A methionine on a helix, with an arginine and a lysine close by, marks the binding site on this target, a PIN-family toxin component of a toxin-antitoxin system from an Anaerolineae bacterium.

Target sequence: MPTAVIDLTEMVRMAMQGPKRSLLFKAWESRAFVWITSEKIVAEFIEVAHRPKLQRMIRPLVLDAVVEAIRINSRFVTPAAKFPPCRDPKDNIIIATAVAAQSDFIVTSDNDMLDDEALSLALSEYHIRAILPSEFLDLL

Starting binder, a 65-residue minibinder: SKEKLQEKVEELKEKIDSLGMDDDDYDEFMEMKFETEDAIDNDDEEAFDLLEDFVTAFIVWLMDD

Backbone model:
């Protein structure tokens, strides 16, 4: 069963769509993959979801349900202290979590992760692949 | 289906219109909207990917302070 860390943008997308409409959330709910995360990722997700622009886009009850599902049903790890650097430091927590868990994938739409050749090479040495959500879903 | 893809485009447009954004950001989103709609109308196999790119750009904008 594939293991994946999901980046913040994709977590926000899930919360905006809701559990019924998010294909990635539905795949997870059907146990098609193991969602790996960390307390730091979840805390940042909650902080971002409460920003003014996003509060209007995410229903509070949906946010609560998504966070509760993640806390109950995902696999939590402590982020690694050493990991390959990313050009955007906001992605460091995602990479550090994937390295700590030795996850198969990082599910992301971020071109800084997808198109950075040095990062992709470093991640491949950990057997980690950064992958678009649509490509990840096709593998399942 | 074309109808479901177009419905999602209209939902996204409504969300964009509900927010205050500067003219440059709005114009950029409208260019993405038109490109996506053109792909939908022409049954272009890239239509789904263009819609996903459009949604992603909007989410990144929402997350940026």
């Amino acid at each position: 069963m594939p293991t994946a860390v999901i980046d913040l943008t994709e977590m926000v997308r899930m919360a905006m769509q809701g559990p019924k409409r998010s294909l990635l959330f539905k795949a997870w709910e059907s146990r098609a993959f193991v969602w790996i995360t960390s307390e730091k990722i979840v805390a940042e997700f909650i902080e971002v979801a409460h920003r003014p622009k996003l509060q209007r886009m995410i229903r509070p009850l949906v946010l609560d349900a998504v966070v509760e599902a993640i806390r109950i049903n995902s696999r939590f790890v402590t982020p690694a202290a050493k990991f390959p650097p990313c050009r955007d430091p906001k992605d460091n927590i995602i990479i550090a979590t994937a390295v700590a868990a030795q996850s198969d994938f990082i599910v992301t739409s971020d071109n800084d992760m997808l198109d950075d050749e040095a990062l992709s090479l470093a991640l491949s040495e950990y057997h980690i692949r950064a992958i678009l959500p649509s490509e990840f879903l096709d593998l399942l | 289906s074309k109808e479901k893809l177009q419905e999602k485009v209209e939902e996204l447009k409504e969300k964009i219109d509900s927010l205050g954004m500067d003219d440059d950001d709005y114009d950029e989103f409208m260019e993405m909207k038109f490109e996506t709609e053109d792909a939908i109308d022409n049954d272009d196999e890239e239509a789904f990917d263009l819609l996903e790119d459009f949604v992603t750009a909007f989410i990144v904008w929402l997350m940026d302070d």

All structures and outcomes here are model predictions, untested at the bench. Every substitution is in the binder, and each mutant is built from and compared with the incumbent, the best design so far.

## Positions 52 and 65

What does Glu52→Arg/Asp65→Thr do, when Glu52 grazes target Arg13 and Asp65 rests against target Arg51?

Computed binding goes down. Arg52 reaches target Leu132, while Thr65 has no steady partner. Losing acidic groups near target arginines may hurt, though neither substitution is tested alone.

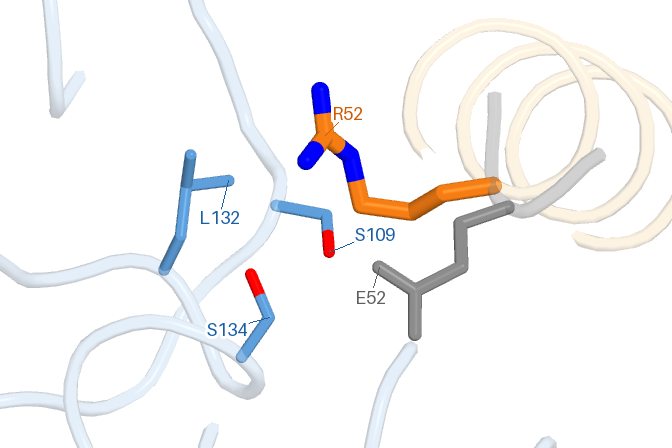
Glu52→Arg near target Ser109, Leu132 and Ser134, with the old side chain gray, the new one orange and target residues blue. In every panel, a dashed line is a polar contact in that particular model; the discussion ignores those that don't recur across predictions.

## Position 48

Phe48, in helix 3, has no steady target contact. How does Phe48→Tyr fare?

Predicted binding is unchanged. Tyr48 finds no partner either, so its hydroxyl seems to add nothing.

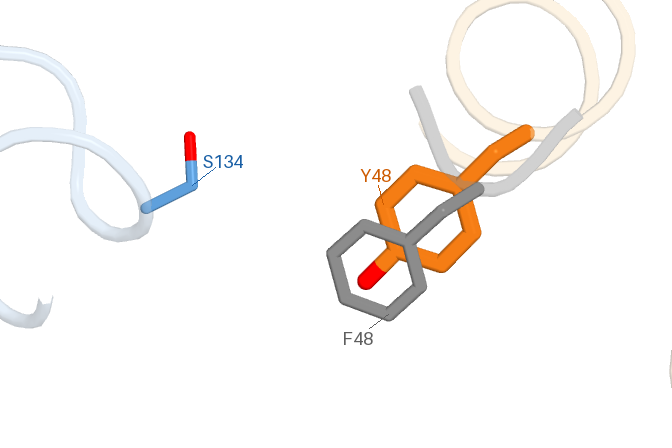
Phe48→Tyr beside target Ser134.

## Position 11

Glu11, in helix 1, forms a salt bridge with target Arg21. What follows from Glu11→His?

The mutant scores below the incumbent. His11 makes no lasting contact, and binder Asp65 leaves target Arg51. The lost bridge is a possible cause, but the substitution changes shape as well as charge.

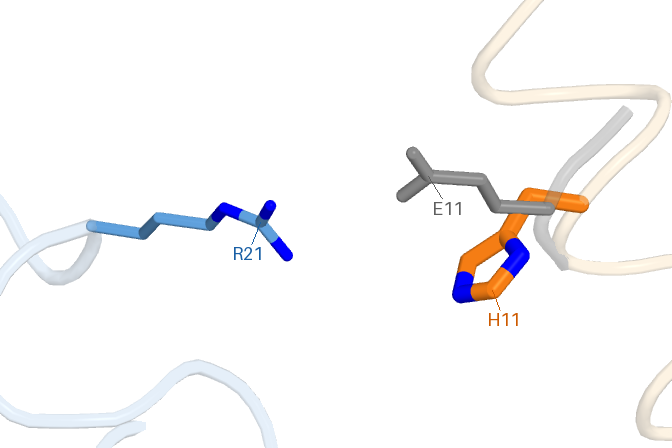
Glu11→His beside target Arg21.

## Positions 18 and 62

Ser18 has a backbone hydrogen bond with target Arg56, and Leu62 nestles among target Met16, Lys53, Leu54 and Met57. What happens with Ser18→Trp/Leu62→Tyr?

Computed binding drops sharply, and the binder cannot be placed reliably. Either large ring might crowd the interface.

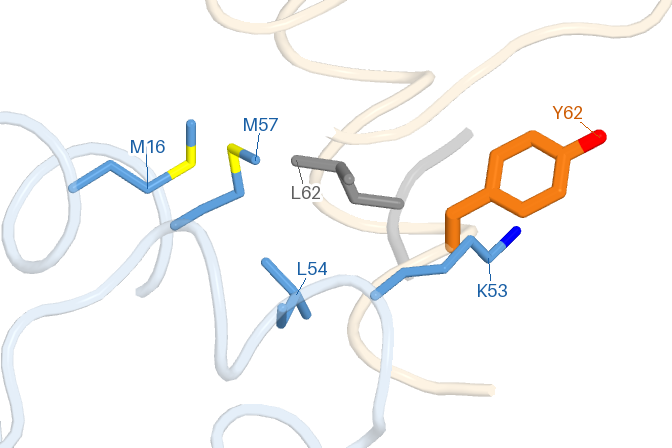
Leu62→Tyr, overlaid on the incumbent's pose, with target Met16, Lys53, Leu54 and Met57.

## Positions 15 and 31

Lys15 lies against target Met57, while Glu31, in helix 2, has no steady target partner. What about Lys15→Met/Glu31→Lys?

Predicted binding stays level. Met15 keeps the contact, suggesting that it depends on the chain's length more than its charge, and Lys31 remains unengaged.

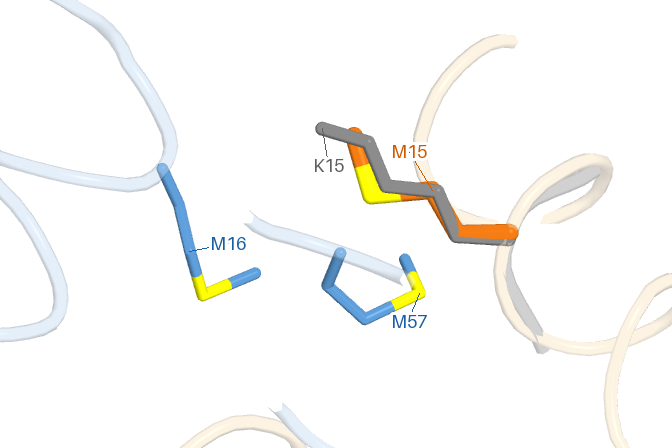
Lys15→Met with target Met16 and Met57.

## Positions 34 and 64

Phe34 makes no lasting target contact, and Asp64, in the tail, has a backbone hydrogen bond with target Lys53. What does Phe34→Arg/Asp64→Asn bring?

The mutant scores about the same. Neither new residue engages the target. Binder Trp61 also loses its hydrogen bond to target Lys53, but binder Asp65 shifts to form a salt bridge with that lysine, perhaps compensating.

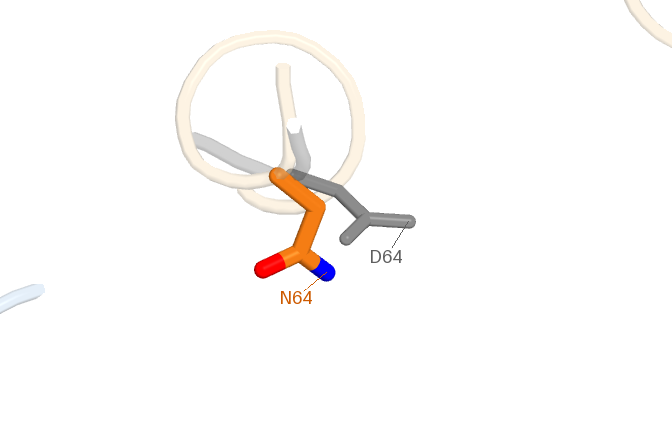
Asp64→Asn, with no target residue near enough to draw.

## Position 19

Leu19, in helix 1, leans on target Arg56 and Met57. What is the effect of Leu19→Phe?

It is predicted to boost binding, and this mutant becomes the incumbent. Phe19 keeps those partners and reaches target Lys53, while binder Ser18 gains another hydrogen bond to target Arg56. The broad ring probably covers more of these long side chains' nonpolar stems.

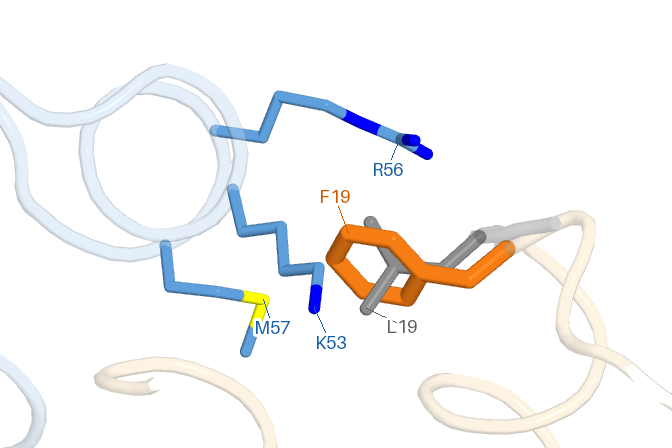
Leu19→Phe with target Lys53, Arg56 and Met57.

## Positions 50 and 56

In helix 3, Leu50 has no steady target contact and Thr56 hydrogen-bonds to target Arg13. How does Leu50→Ala/Thr56→Val compare?

Computed binding goes up, and both substitutions join Phe19 in the incumbent. Val56 sits against target Ser109, binder Phe48 meets target Ser134, and Ala50 stays unengaged. The helix may seat better, but the credit cannot be divided.

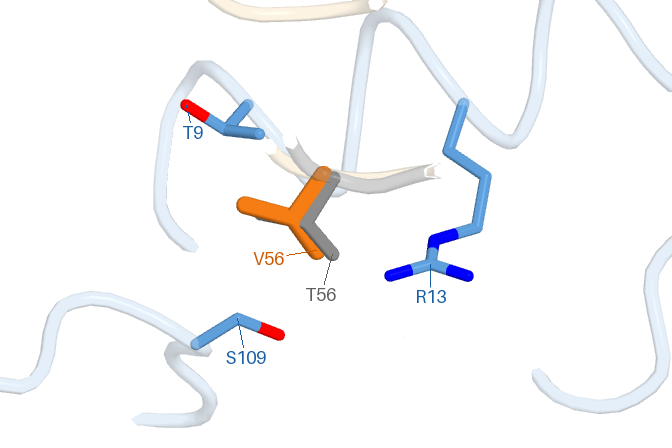
Thr56→Val with target Thr9, Arg13 and Ser109.

## Positions 18 and 65

Ser18 now hydrogen-bonds to target Arg56 through backbone and side chain, and Asp65 only brushes target Arg51. Where does Ser18→Gln/Asp65→Gln lead?

The mutant scores far below the incumbent. Gln18 keeps only the backbone bond. Gln65 hydrogen-bonds to target Lys53, while binder Trp61 and Asp64 lose their backbone bonds to it and binder Phe48 leaves target Ser134. A rearranged tail may contribute, though the cause is unresolved.

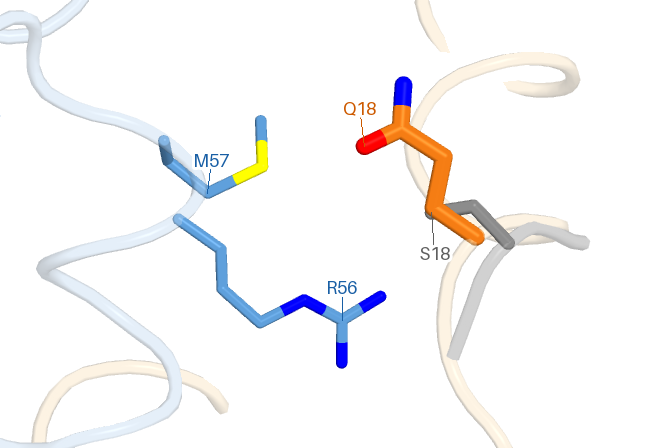
Ser18→Gln with target Arg56 and Met57.

## Position 62

What does Leu62→Asp do to the residue enclosed by target Met16, Lys53, Leu54 and Met57?

The mutant is predicted to bind far more weakly, and no dependable pose emerges. Despite the nearby lysine, this pocket is largely greasy, and burying a short, charged side chain there is probably costly.

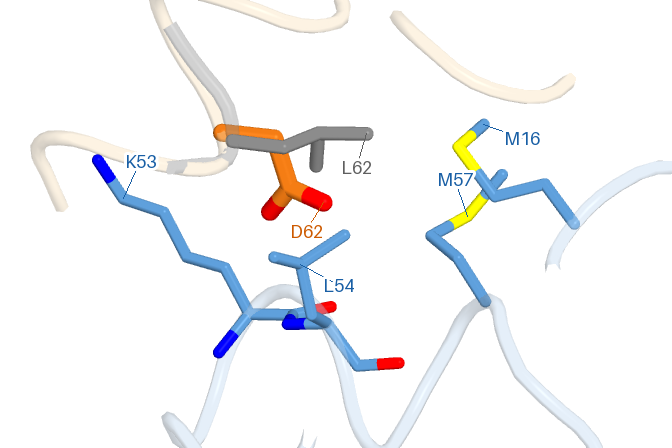
Leu62→Asp, overlaid on the incumbent's pose, with target Met16, Lys53, Leu54 and Met57.

## Position 64

Asp64 still has its backbone bond with target Lys53. How does Asp64→Asn fare alone?

Computed binding holds steady. Asn64 loses the bond, which therefore seems dispensable.

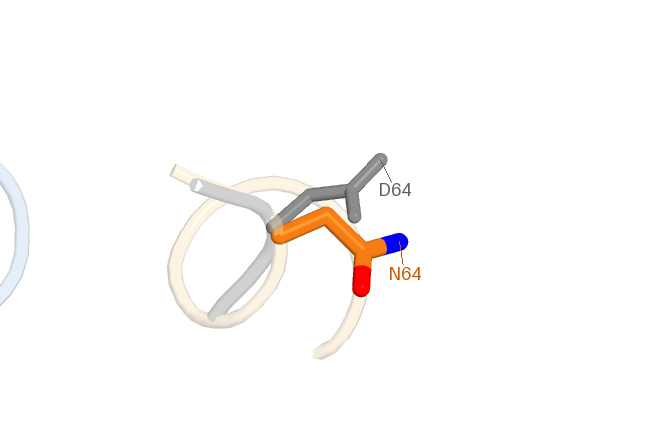
Asp64→Asn, with no target residue within drawing range.

## Position 48 again

With Phe48 now resting on target Ser134, what comes of Phe48→Asn?

Predicted binding is essentially unchanged. Asn48 gives up the contact, so the ring appears to contribute little.

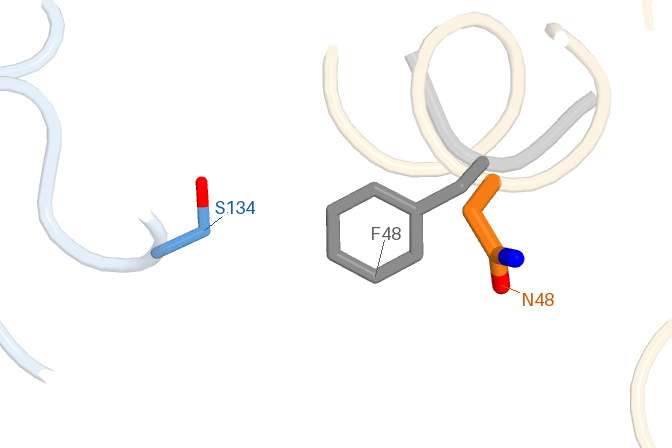
Phe48→Asn beside target Ser134.

## Positions 18 and 60

Ser18 hydrogen-bonds to target Arg56, and Val60 has no lasting partner. What results from Ser18→Gly/Val60→Gln?

The mutant scores level with the incumbent. Gly18 retains the backbone bond, and Gln60 skims target Thr9. The serine hydroxyl looks optional, so its lost bond is unlikely to explain the Gln18 mutant's decline.

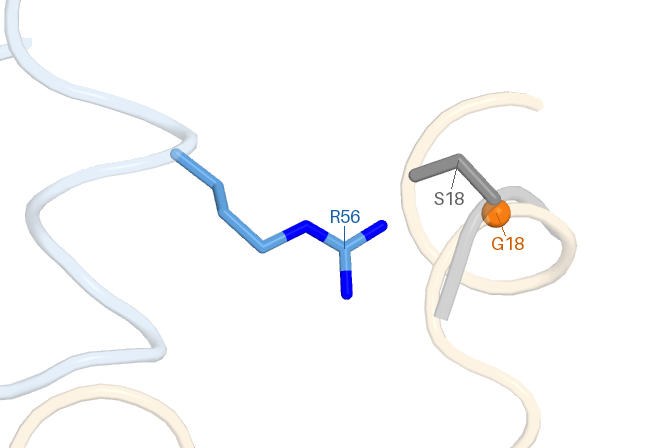
Ser18→Gly beside target Arg56.

## Positions 11 and 58

Glu11 pairs with target Arg21, and Phe58 grazes target Met57. What does Glu11→Ala/Phe58→Trp change?

Computed binding hardly moves. Ala11 drops the salt bridge, and Trp58 only brushes target Met16 and Met57. Unless tryptophan offsets the loss, the bridge is dispensable, and the contacts leave the His11 result unexplained.

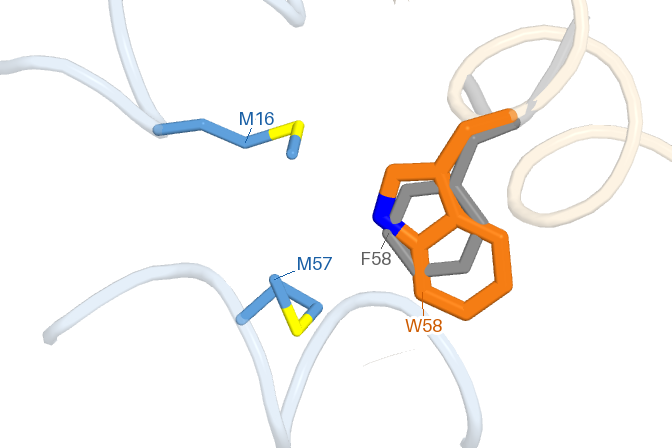
Phe58→Trp with target Met16 and Met57.

## Positions 62 and 64

Leu62 fills its pocket, and Asp64 has its backbone bond with target Lys53. What is the effect of Leu62→Val/Asp64→Met?

The pair is predicted to diminish binding. Val62 touches target Lys53 and Leu54 but misses both methionines, and Met64 just reaches target Arg51. Since Asn64 loses the same bond harmlessly, an underfilled pocket is the likelier cause.

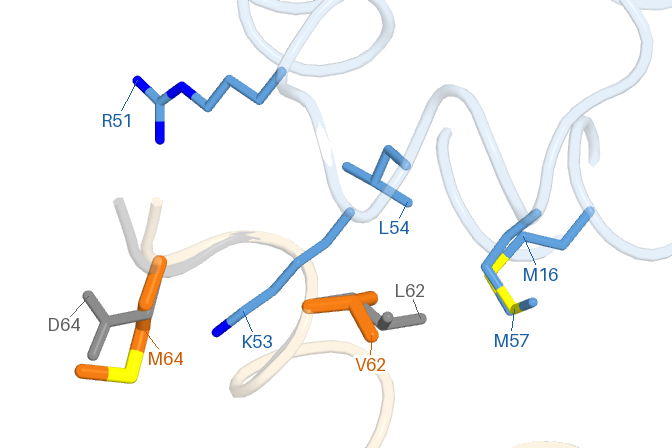
Leu62→Val/Asp64→Met with target Met16, Arg51, Lys53, Leu54 and Met57.

## Positions 19 and 62

Phe19 and Leu62 both press on target Lys53 and Met57. What follows from Phe19→Gln/Leu62→Thr?

Predicted binding is greatly reduced, with no trustworthy pose. Both replacements are more polar and probably strip nonpolar cover from the same patch, though their shares are unknown.

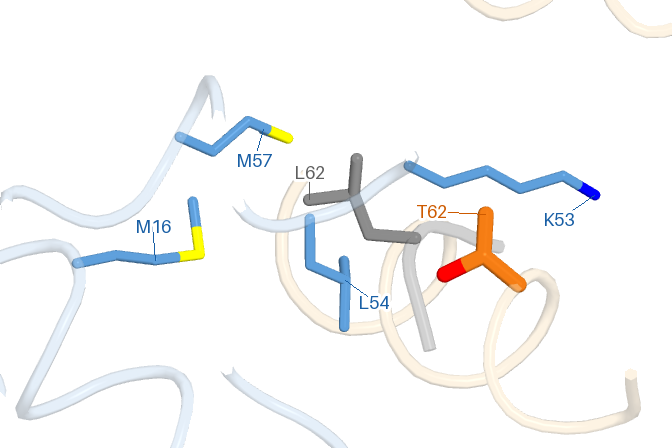
Leu62→Thr with target Met16, Lys53, Leu54 and Met57.

## Positions 19 and 56

Phe19 covers target Lys53, Arg56 and Met57, while Val56 meets target Ser109. How does Phe19→Met/Val56→Asn do?

Computed binding falls steeply. Met19 keeps the same partners, but binder Ser18 loses its side-chain bond to target Arg56. Asn56 only skims target Thr9, Glu10, Arg13 and Ser109. The lost ring, the loosely fitting amide or both may be responsible.

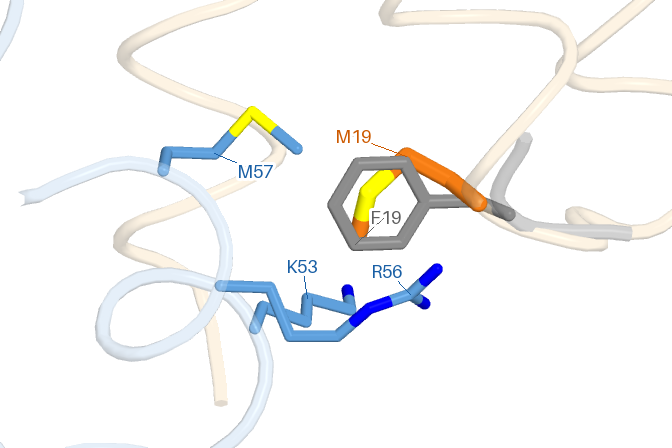
Phe19→Met with target Lys53, Arg56 and Met57.

## What the target favors

The best design carries Leu19→Phe/Leu50→Ala/Thr56→Val. It scores far above the start, with a confidently predicted interface.

Final sequence: SKEKLQEKVEELKEKIDSFGMDDDDYDEFMEMKFETEDAIDNDDEEAFDALEDFVVAFIVWLMDD

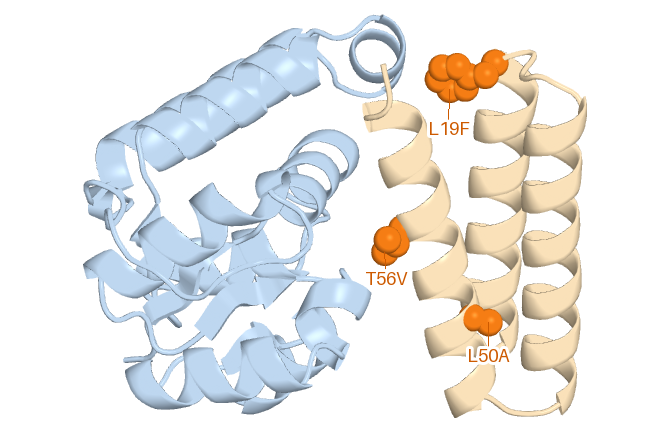
The final complex, with the target pale blue, the binder pale orange and side chains that differ from the start as orange spheres.

The predictions favor nonpolar packing by helices 1 and 3. Binder position 62 suits leucine, reaching target Met16, Lys53, Leu54 and Met57, and position 19 prefers phenylalanine to leucine over target Lys53, Arg56 and Met57. Valine at 56, against target Ser109, is favored together with alanine at 50.

Binder Ile59 and Met63 extend the nonpolar face around target Thr9 and Val12, and binder Trp61 lies against target Lys53, although none of these is varied. Binder positions 15, 48 and 64 appear more forgiving.

Above all, the predictions argue against aspartate at binder position 62. With less certainty, they also disfavor histidine at 11 and several changes seen only in pairs: other shapes at 62, bulky residues at 18, glutamine or methionine at 19, asparagine at 56, arginine at 52 and loss of the acidic side chain at 65.